A helical minibinder against a DUF6673 domain-containing protein

A histidine stands on one of the target's helices, its polar ring next to a stretch of leucine, methionine and isoleucine side chains. The target is a DUF6673 domain-containing protein, and the starting binder is a helical minibinder of 90 residues. All structures and binding outcomes here are computed predictions, and none comes from an assay.

Target sequence: MAQPLSCGGGFMRPTEQCRGSTGGPHTRKEDIVMLTVLGKEIDFDVTSPADMQRYLDAEAAMQRAAASLPPDPNPAAMATMEGLRAYQDYLAAQCKLLTDFIDTAFGDGTCNALLGPKTSLSTLLDVMEALHDAISSQGVQYAQRFAAYKPNRATRRKAAK

Starting binder: MKSLIELVREVAEEIKEQAKQLFDEEEFEIAEEEIDSITEQFIQIIIENDLDDDDDDDLKEEILQIFYPTLIFIIPFLYFIARYKRRRRR

Co-folded model of the target and the binder:
């Protein structure tokens, strides 16, 4: 297992035709559980300190941006051009808040990879649900993996003595 | 000395109390349901694998180092999901 990269039978090594063939996560897909979100793989690890820091930075930026959100639109004002424009500005601000959070937390271009260039509040919230499910599943999978490698209780008690 | 199951439940309750500050009552019910679901999945893993060992602090720490971040990471997602579900209803 230590050398899945050193293929004894030919060079499968590089995906170097890819932009960064030099380093991607590169040959360890069986060693790391990636998030699978809407059929795409996202490099995120709930136990990674670097990913935690990126997440904390994203949350702080989101909190600052949320403080600048326009007020909720008044439905009665939607009968005017001015009210309709305010509603559009509100939708755009909500979409930007979610897009910026996702891209900051999970990497530039994540929303575009998941949804393409056109976004809507509904599809961004679908992404948020999918991310929630993937992250919680990753945490559960790590606990299952940890449990699979631990000796049973009787063995652990003997070893601790 | 608290069992691992007791510690997992205590962490979940602490996170729910912190989350309560972010949600109204209806939003919190949605978020609580999701936090409880994840919590019970971890507890099931602990039971099925006989990990509930009162005397093994290293084991407790290892599980909590997975569990706590998992719950922390989902809070912002639950906040938006719960608010969206509420808005969609009216």
């Amino acid at each position: 297992m230590a050398q899945p990269l050193s293929c004894g039978g030919g060079f499968m090594r590089p995906t170097e035709q890819c932009r960064g063939s030099t380093g991607g996560p590169h040959t360890r897909k069986e060693d790391i559980v990636m998030l699978t979100v809407l059929g795409k793989e996202i490099d995120f690890d709930v136990t990674s300190p670097a990913d935690m820091q990126r997440y904390l930075d994203a949350e702080a930026a989101m909190q600052r941006a949320a403080a600048s959100l326009p007020p909720d639109p008044n439905p009665a004002a939607m009968a005017t051009m001015e009210g309709l424009r305010a509603y559009q500005d509100y939708l755009a601000a909500q979409c930007k808040l979610l897009t910026d959070f996702i891209d900051t937390a999970f990497g530039d271009g994540t929303c575009n990879a998941l949804l393409g260039p056109k976004t809507s509040l509904s599809t961004l919230l679908d992404v948020m649900e999918a991310l929630h499910d993937a992250i919680s599943s990753q945490g559960v999978q790590y606990a299952q993996r940890f449990a699979a490698y631990k000796p049973n209780r009787a063995t652990r008690r003997k070893a601790a003595k | 000395m608290k069992s691992l199951i007791e510690l997992v439940r205590e962490v979940a309750e602490e996170i729910k109390e912190q989350a309560k500050q972010l949600f109204d009552e209806e939003e919190f019910e949605i978020a609580e349901e999701e936090i409880d679901s994840i919590t019970e999945q971890f507890i099931q893993i602990i039971i099925e694998n006989d990990l509930d060992d009162d005397d093994d602090d290293d084991l407790k720490e290892e599980i909590l180092q997975i569990f706590y971040p998992t719950l922390i990471f989902i809070i912002p997602f639950l906040y938006f999901i719960a608010r969206y579900k509420r808005r969609r209803r009216r």

The histidine is the target's His132, and the binder's second and third helices lie over it and its surroundings. Every mutation is in the binder. Each mutant is built on the running best, initially the starting binder, and compared with it.

Together, D50E, E62M, F73R and I74F are predicted to compromise affinity. On the third helix, Phe73 rests against the target's Phe44, Val46, Met52 and Tyr55. Arginine keeps the backbone hydrogen bond to Tyr55 but leaves the others, and its charge probably suits this nonpolar patch poorly. The binder's loop residue 50 also loses its hydrogen bond to target Arg156, so the cause may be shared.

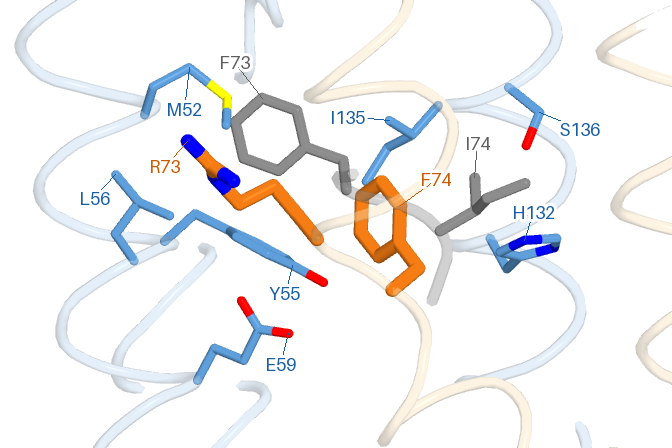
F73R and I74F near target Met52, Tyr55, His132 and Ile135, with old side chains gray, new ones orange and target residues blue. Only one of the repeated predictions is pictured each time, with dashes for its possible hydrogen bonds; only those that persist from model to model count as bonds in the text.

The set E34T, D55N, E62D and F77M likely disfavors complex formation. Methionine at third-helix position 77 no longer reaches the target's Phe101 and Phe106, Thr34 on the second helix only grazes target His132, and the binder settles differently. No single change can be blamed.

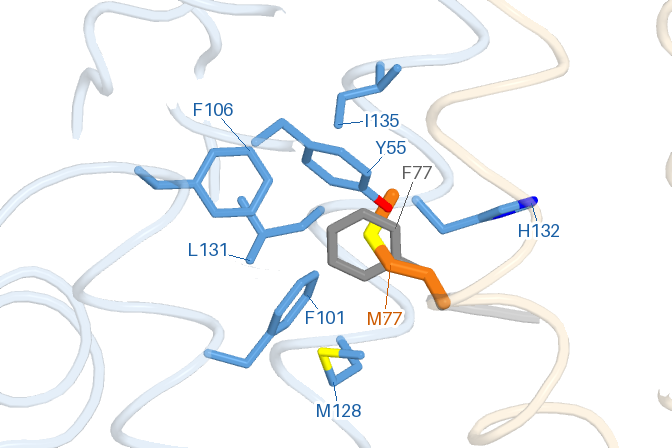
F77M among target Phe101, Phe106, Met128, Leu131 and His132.

What D53R and T70S produce is much weaker predicted binding. The binder's loop residue Asp53 forms a salt bridge with target Arg156, which arginine cannot do and may replace with repulsion. Serine, lacking threonine's methyl group, nearly loses the third helix's contact with target Gly139 at position 70.

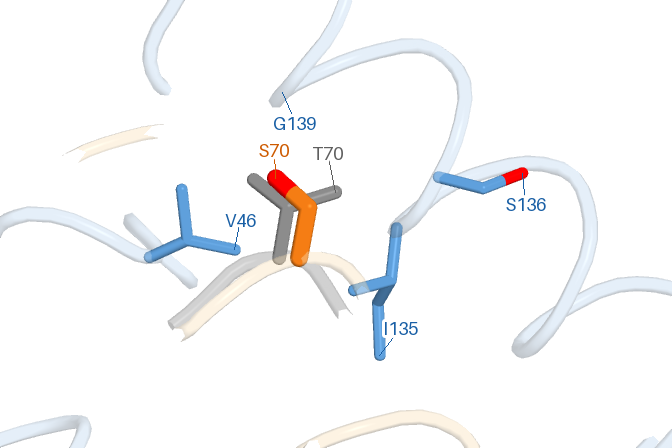
T70S beside target Ile135, Ser136 and Gly139.

The mutations I38Q, D55M, P76I and F80M sharply compromise predicted affinity. The binder cannot be placed reliably, so its new contacts are unknown. The mutations disturb Ile38 against target Ser136, Pro76 against target Tyr55, and Phe80 among the target's Met62, Leu97, Leu98 and Met128.

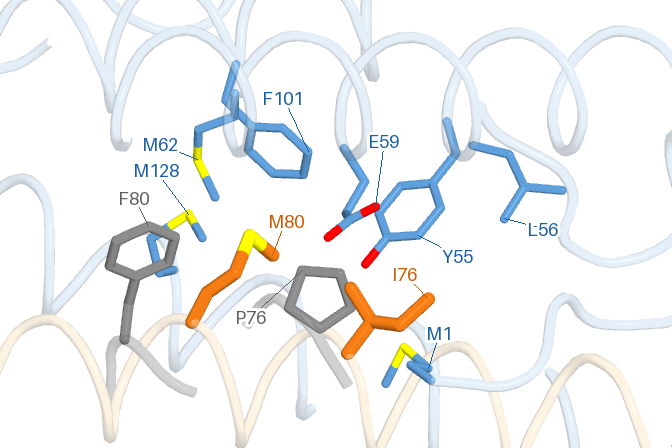
F80M and P76I near target Tyr55, Met62 and Met128.

The pair F73L and F77I likely favors complex formation, and this mutant becomes the running best. Leu73 keeps the old ring's partners and adds target Ile135, while Ile77 retains the target's Met128, Leu131 and His132 but gives up deeper contacts. Smaller aliphatic groups may fit more comfortably on this face of the third helix, although the two mutations are not separated.

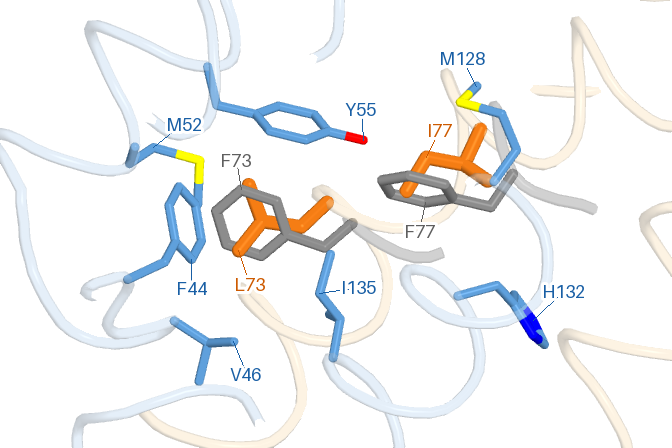
F77I and F73L with target Phe44, Tyr55, Met128, His132 and Ile135.

What E62D, I74N, L78I and R88K produce is essentially unaltered predicted binding, and they are not kept. On the third helix, Asn74 trades contact with target Ile135 for hydrogen bonds to the target's His132 and Ser136. These may only repay the cost of shedding water from the amide. Asp62 and Ile78 keep their positions' old partners.

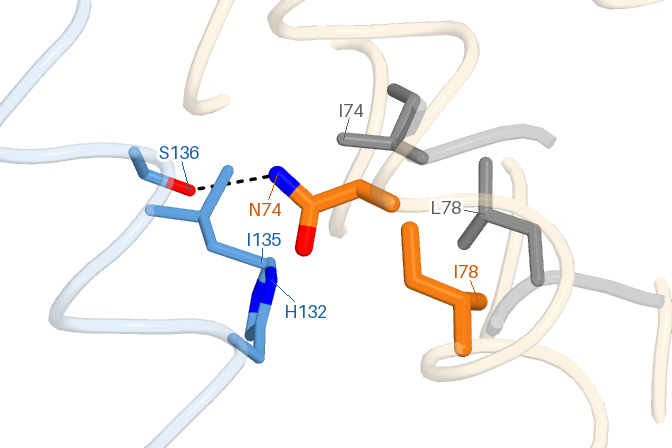
I74N and L78I beside target His132, Ile135 and Ser136.

Combined, I45H, D56Q, I77V and I81N greatly compromise predicted affinity. No dependable model of the complex emerges. The binder's Ile45 had lain against the target's Ala143 and Gln144, and Ile81 against Met128 and Glu129. Polar replacements on both helices plausibly remove useful hydrophobic contact.

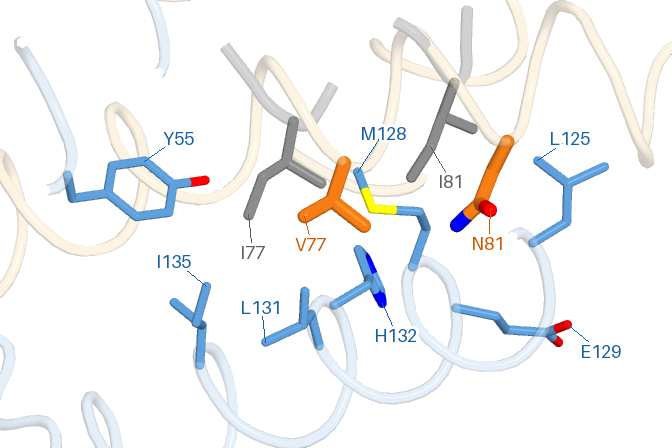
I77V and I81N near target Leu125, Met128, Glu129 and His132.

F42M with Y84N likely disfavors complex formation. On the second helix, Phe42 covers the target's Gly139, Val140 and Ala143, whose small side chains leave room for a broad ring. Methionine reaches only Ala143. Asn84, late in the third helix, keeps target Leu125 but loses Leu121, and either loss could matter.

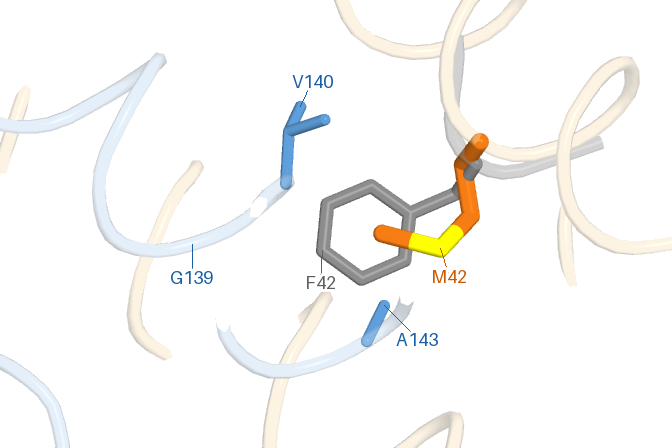
F42M opposite target Gly139, Val140 and Ala143.

What Y84R produces is tighter predicted binding, and it joins the running best. The tyrosine lay against the target's Leu121 and Leu125. With the binder somewhat repositioned, arginine still lies along Leu125 while forming salt bridges with the target's Asp126 and Glu129 and hydrogen bonds to Ser122. A long nonpolar stem with a charged tip appears to suit this mixed surface, where the short asparagine makes no such bonds.

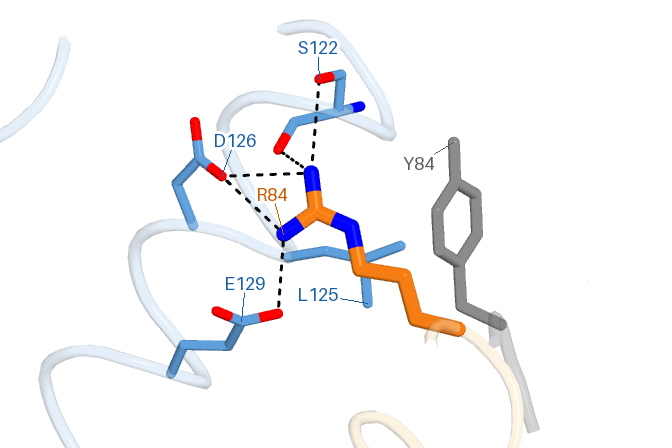
Y84R with target Ser122, Leu125, Asp126 and Glu129, the old binder overlaid on the new pose.

The loop mutations D52E and D53G largely spare predicted affinity and are not carried forward. The binder loses a backbone hydrogen bond to target Arg153 and salt bridges to the target's Arg156 and Arg157. These probably exposed pairings seem to contribute little here, which suggests that the earlier drop with D53R and T70S involved the added positive charge or the serine.

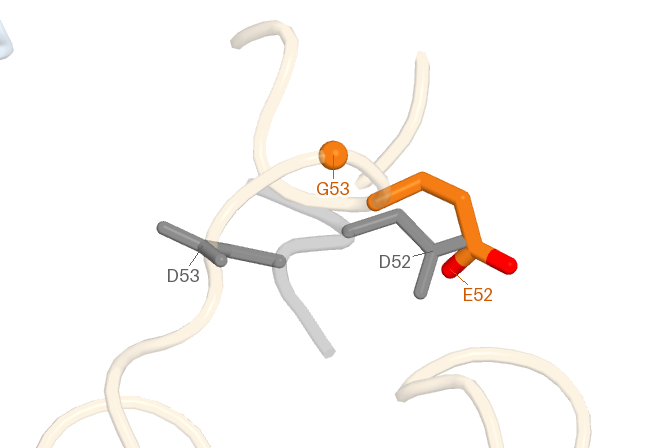
D53G and D52E, with the old binder overlaid on the new pose and no target residue close enough to draw.

The set I72V, I77P, F80M and R88Q likely leaves complex formation unaffected, so the running best stands. On the third helix, Pro77 loses target Leu131 and Met80 loses target Leu97, but both still meet Met128. Flexible, nonpolar methionine seems an adequate substitute for the ring. The contacts do not explain why a helix-straining proline is tolerated.

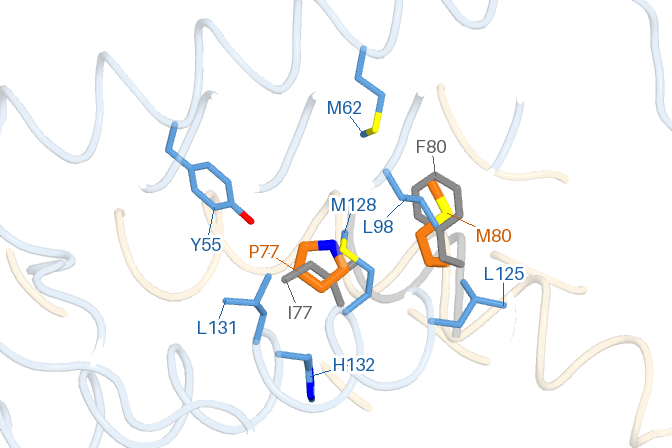
F80M and I77P near target Met62, Leu98, Met128 and His132.

What I38L, E40N, E61Q and I72R produce is tighter predicted binding, and all enter the running best. On the third helix, Ile72 had no lasting partner, whereas arginine forms a salt bridge with target Glu59 and lies against target Leu5. The binder's Gln61 picks up target Met12, Leu38 stays against target Ser136, and Asn40 makes no sustained contact. The salt bridge is a plausible contributor, but it is not tested alone.

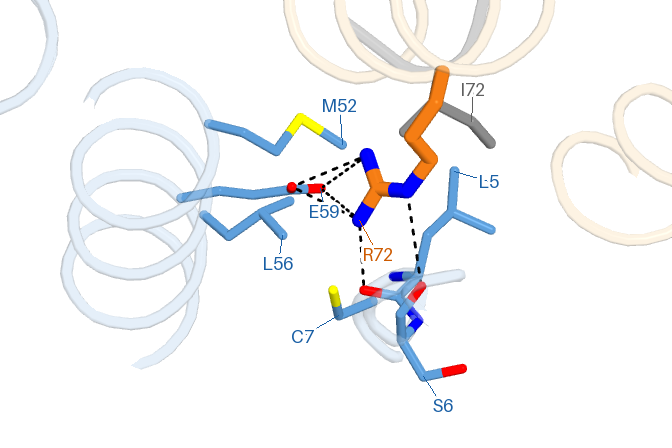
I72R near target Leu5, Leu56 and Glu59.

Together, Q18F, D53N, I77S and R90H leave predicted affinity about level and are not retained. Ser77 gives up target Leu131 but hydrogen-bonds to His132, so this third-helix position apparently need not be large. The binder's Phe18, on the first helix, loses target Leu5, and loop residue Asn53 loses target Arg153.

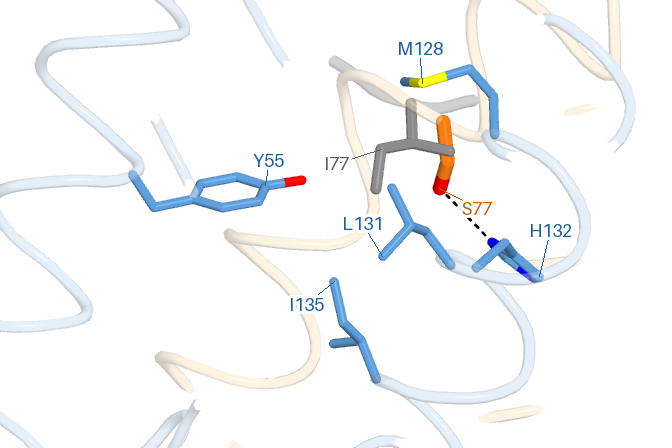
I77S beside target Met128, Leu131 and His132.

The set Q21L, L38N, Y68L and R72Y likely disfavors complex formation, by a wide margin. On the third helix, Tyr72 exchanges the salt bridge to target Glu59 for contact with target Phe11, which Leu68 abandons. Asn38 on the second helix hydrogen-bonds to the target's His132 and Ser136, but these bonds do not rescue the mutant.

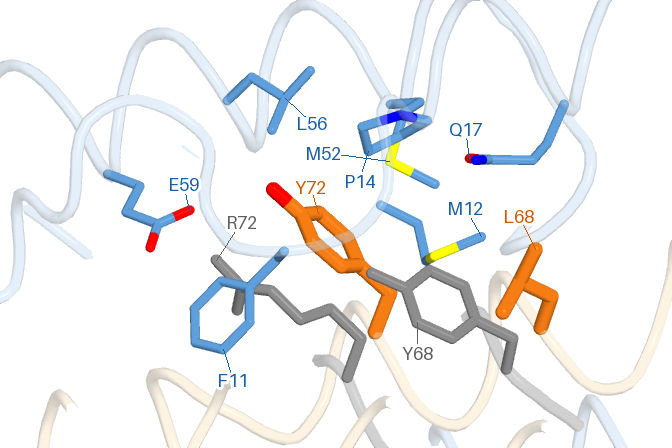
R72Y and Y68L near target Phe11, Met12 and Glu59.

What Q21I, L22Y, N49V and P76V produce is weaker predicted binding. On the third helix, Val76 leaves target Tyr55 and meets the target's Met62 and Phe101, while the binder's Phe80 loses target Leu97. Tyr22 on the first helix gains a hydrogen bond to target Gln63. Removing proline may alter the helix's shape, though the other mutations obscure its role.

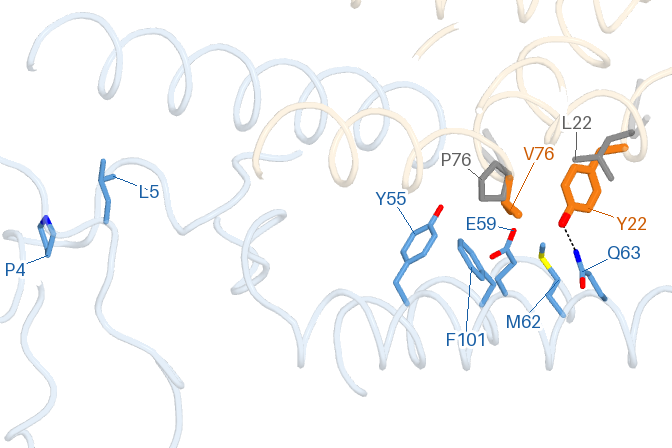
P76V and L22Y near target Tyr55, Glu59, Met62 and Gln63.

The best design overall carries I38L, E40N, E61Q, I72R, F73L, F77I and Y84R. It is predicted to bind far better than the starting binder, with a confidently modelled interface.

Final binder: MKSLIELVREVAEEIKEQAKQLFDEEEFEIAEEEIDSLTNQFIQIIIENDLDDDDDDDLKQEILQIFYPTLRLIIPILYFIARRKRRRRR

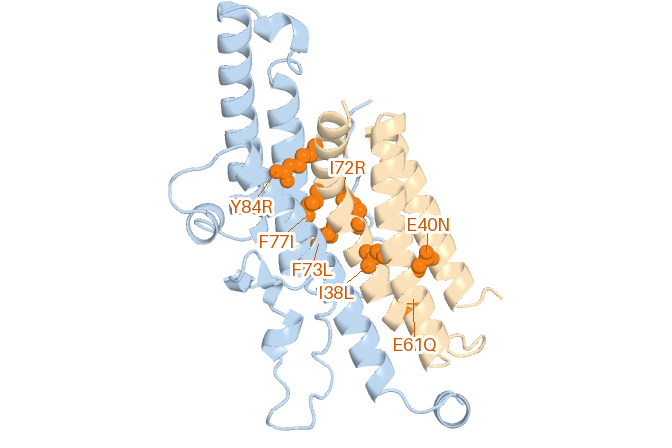
The final complex, with the target pale blue, the binder pale orange and side chains that differ from the start as orange spheres.

The predictions favor a nonpolar core bordered by well-placed positive charges. On the binder's third helix, that means leucine at 73 against the target's Phe44, Met52 and Tyr55, proline at 76, and phenylalanine or methionine at 80 and isoleucine at 81 near target Met128. Isoleucine at 77 lies by target His132, though smaller residues can be tolerated. On the second helix, the favored designs keep Leu38 or Ile38, Phe42 and Ile45 along the target's surface from Ser136 to Gln144.

Arginine at binder position 84, facing the target's Asp126 and Glu129, is the only gain traced to a single mutation, and arginine at 72, facing target Glu59, belongs to another improved mutant. The acidic side chains at binder positions 52 and 53 appear dispensable. The predictions argue against arginine at 53 or 73, polar residues at 38, 45 or 81, and replacing Phe42, Thr70 or Pro76, although each of these warnings comes from mutants carrying other changes.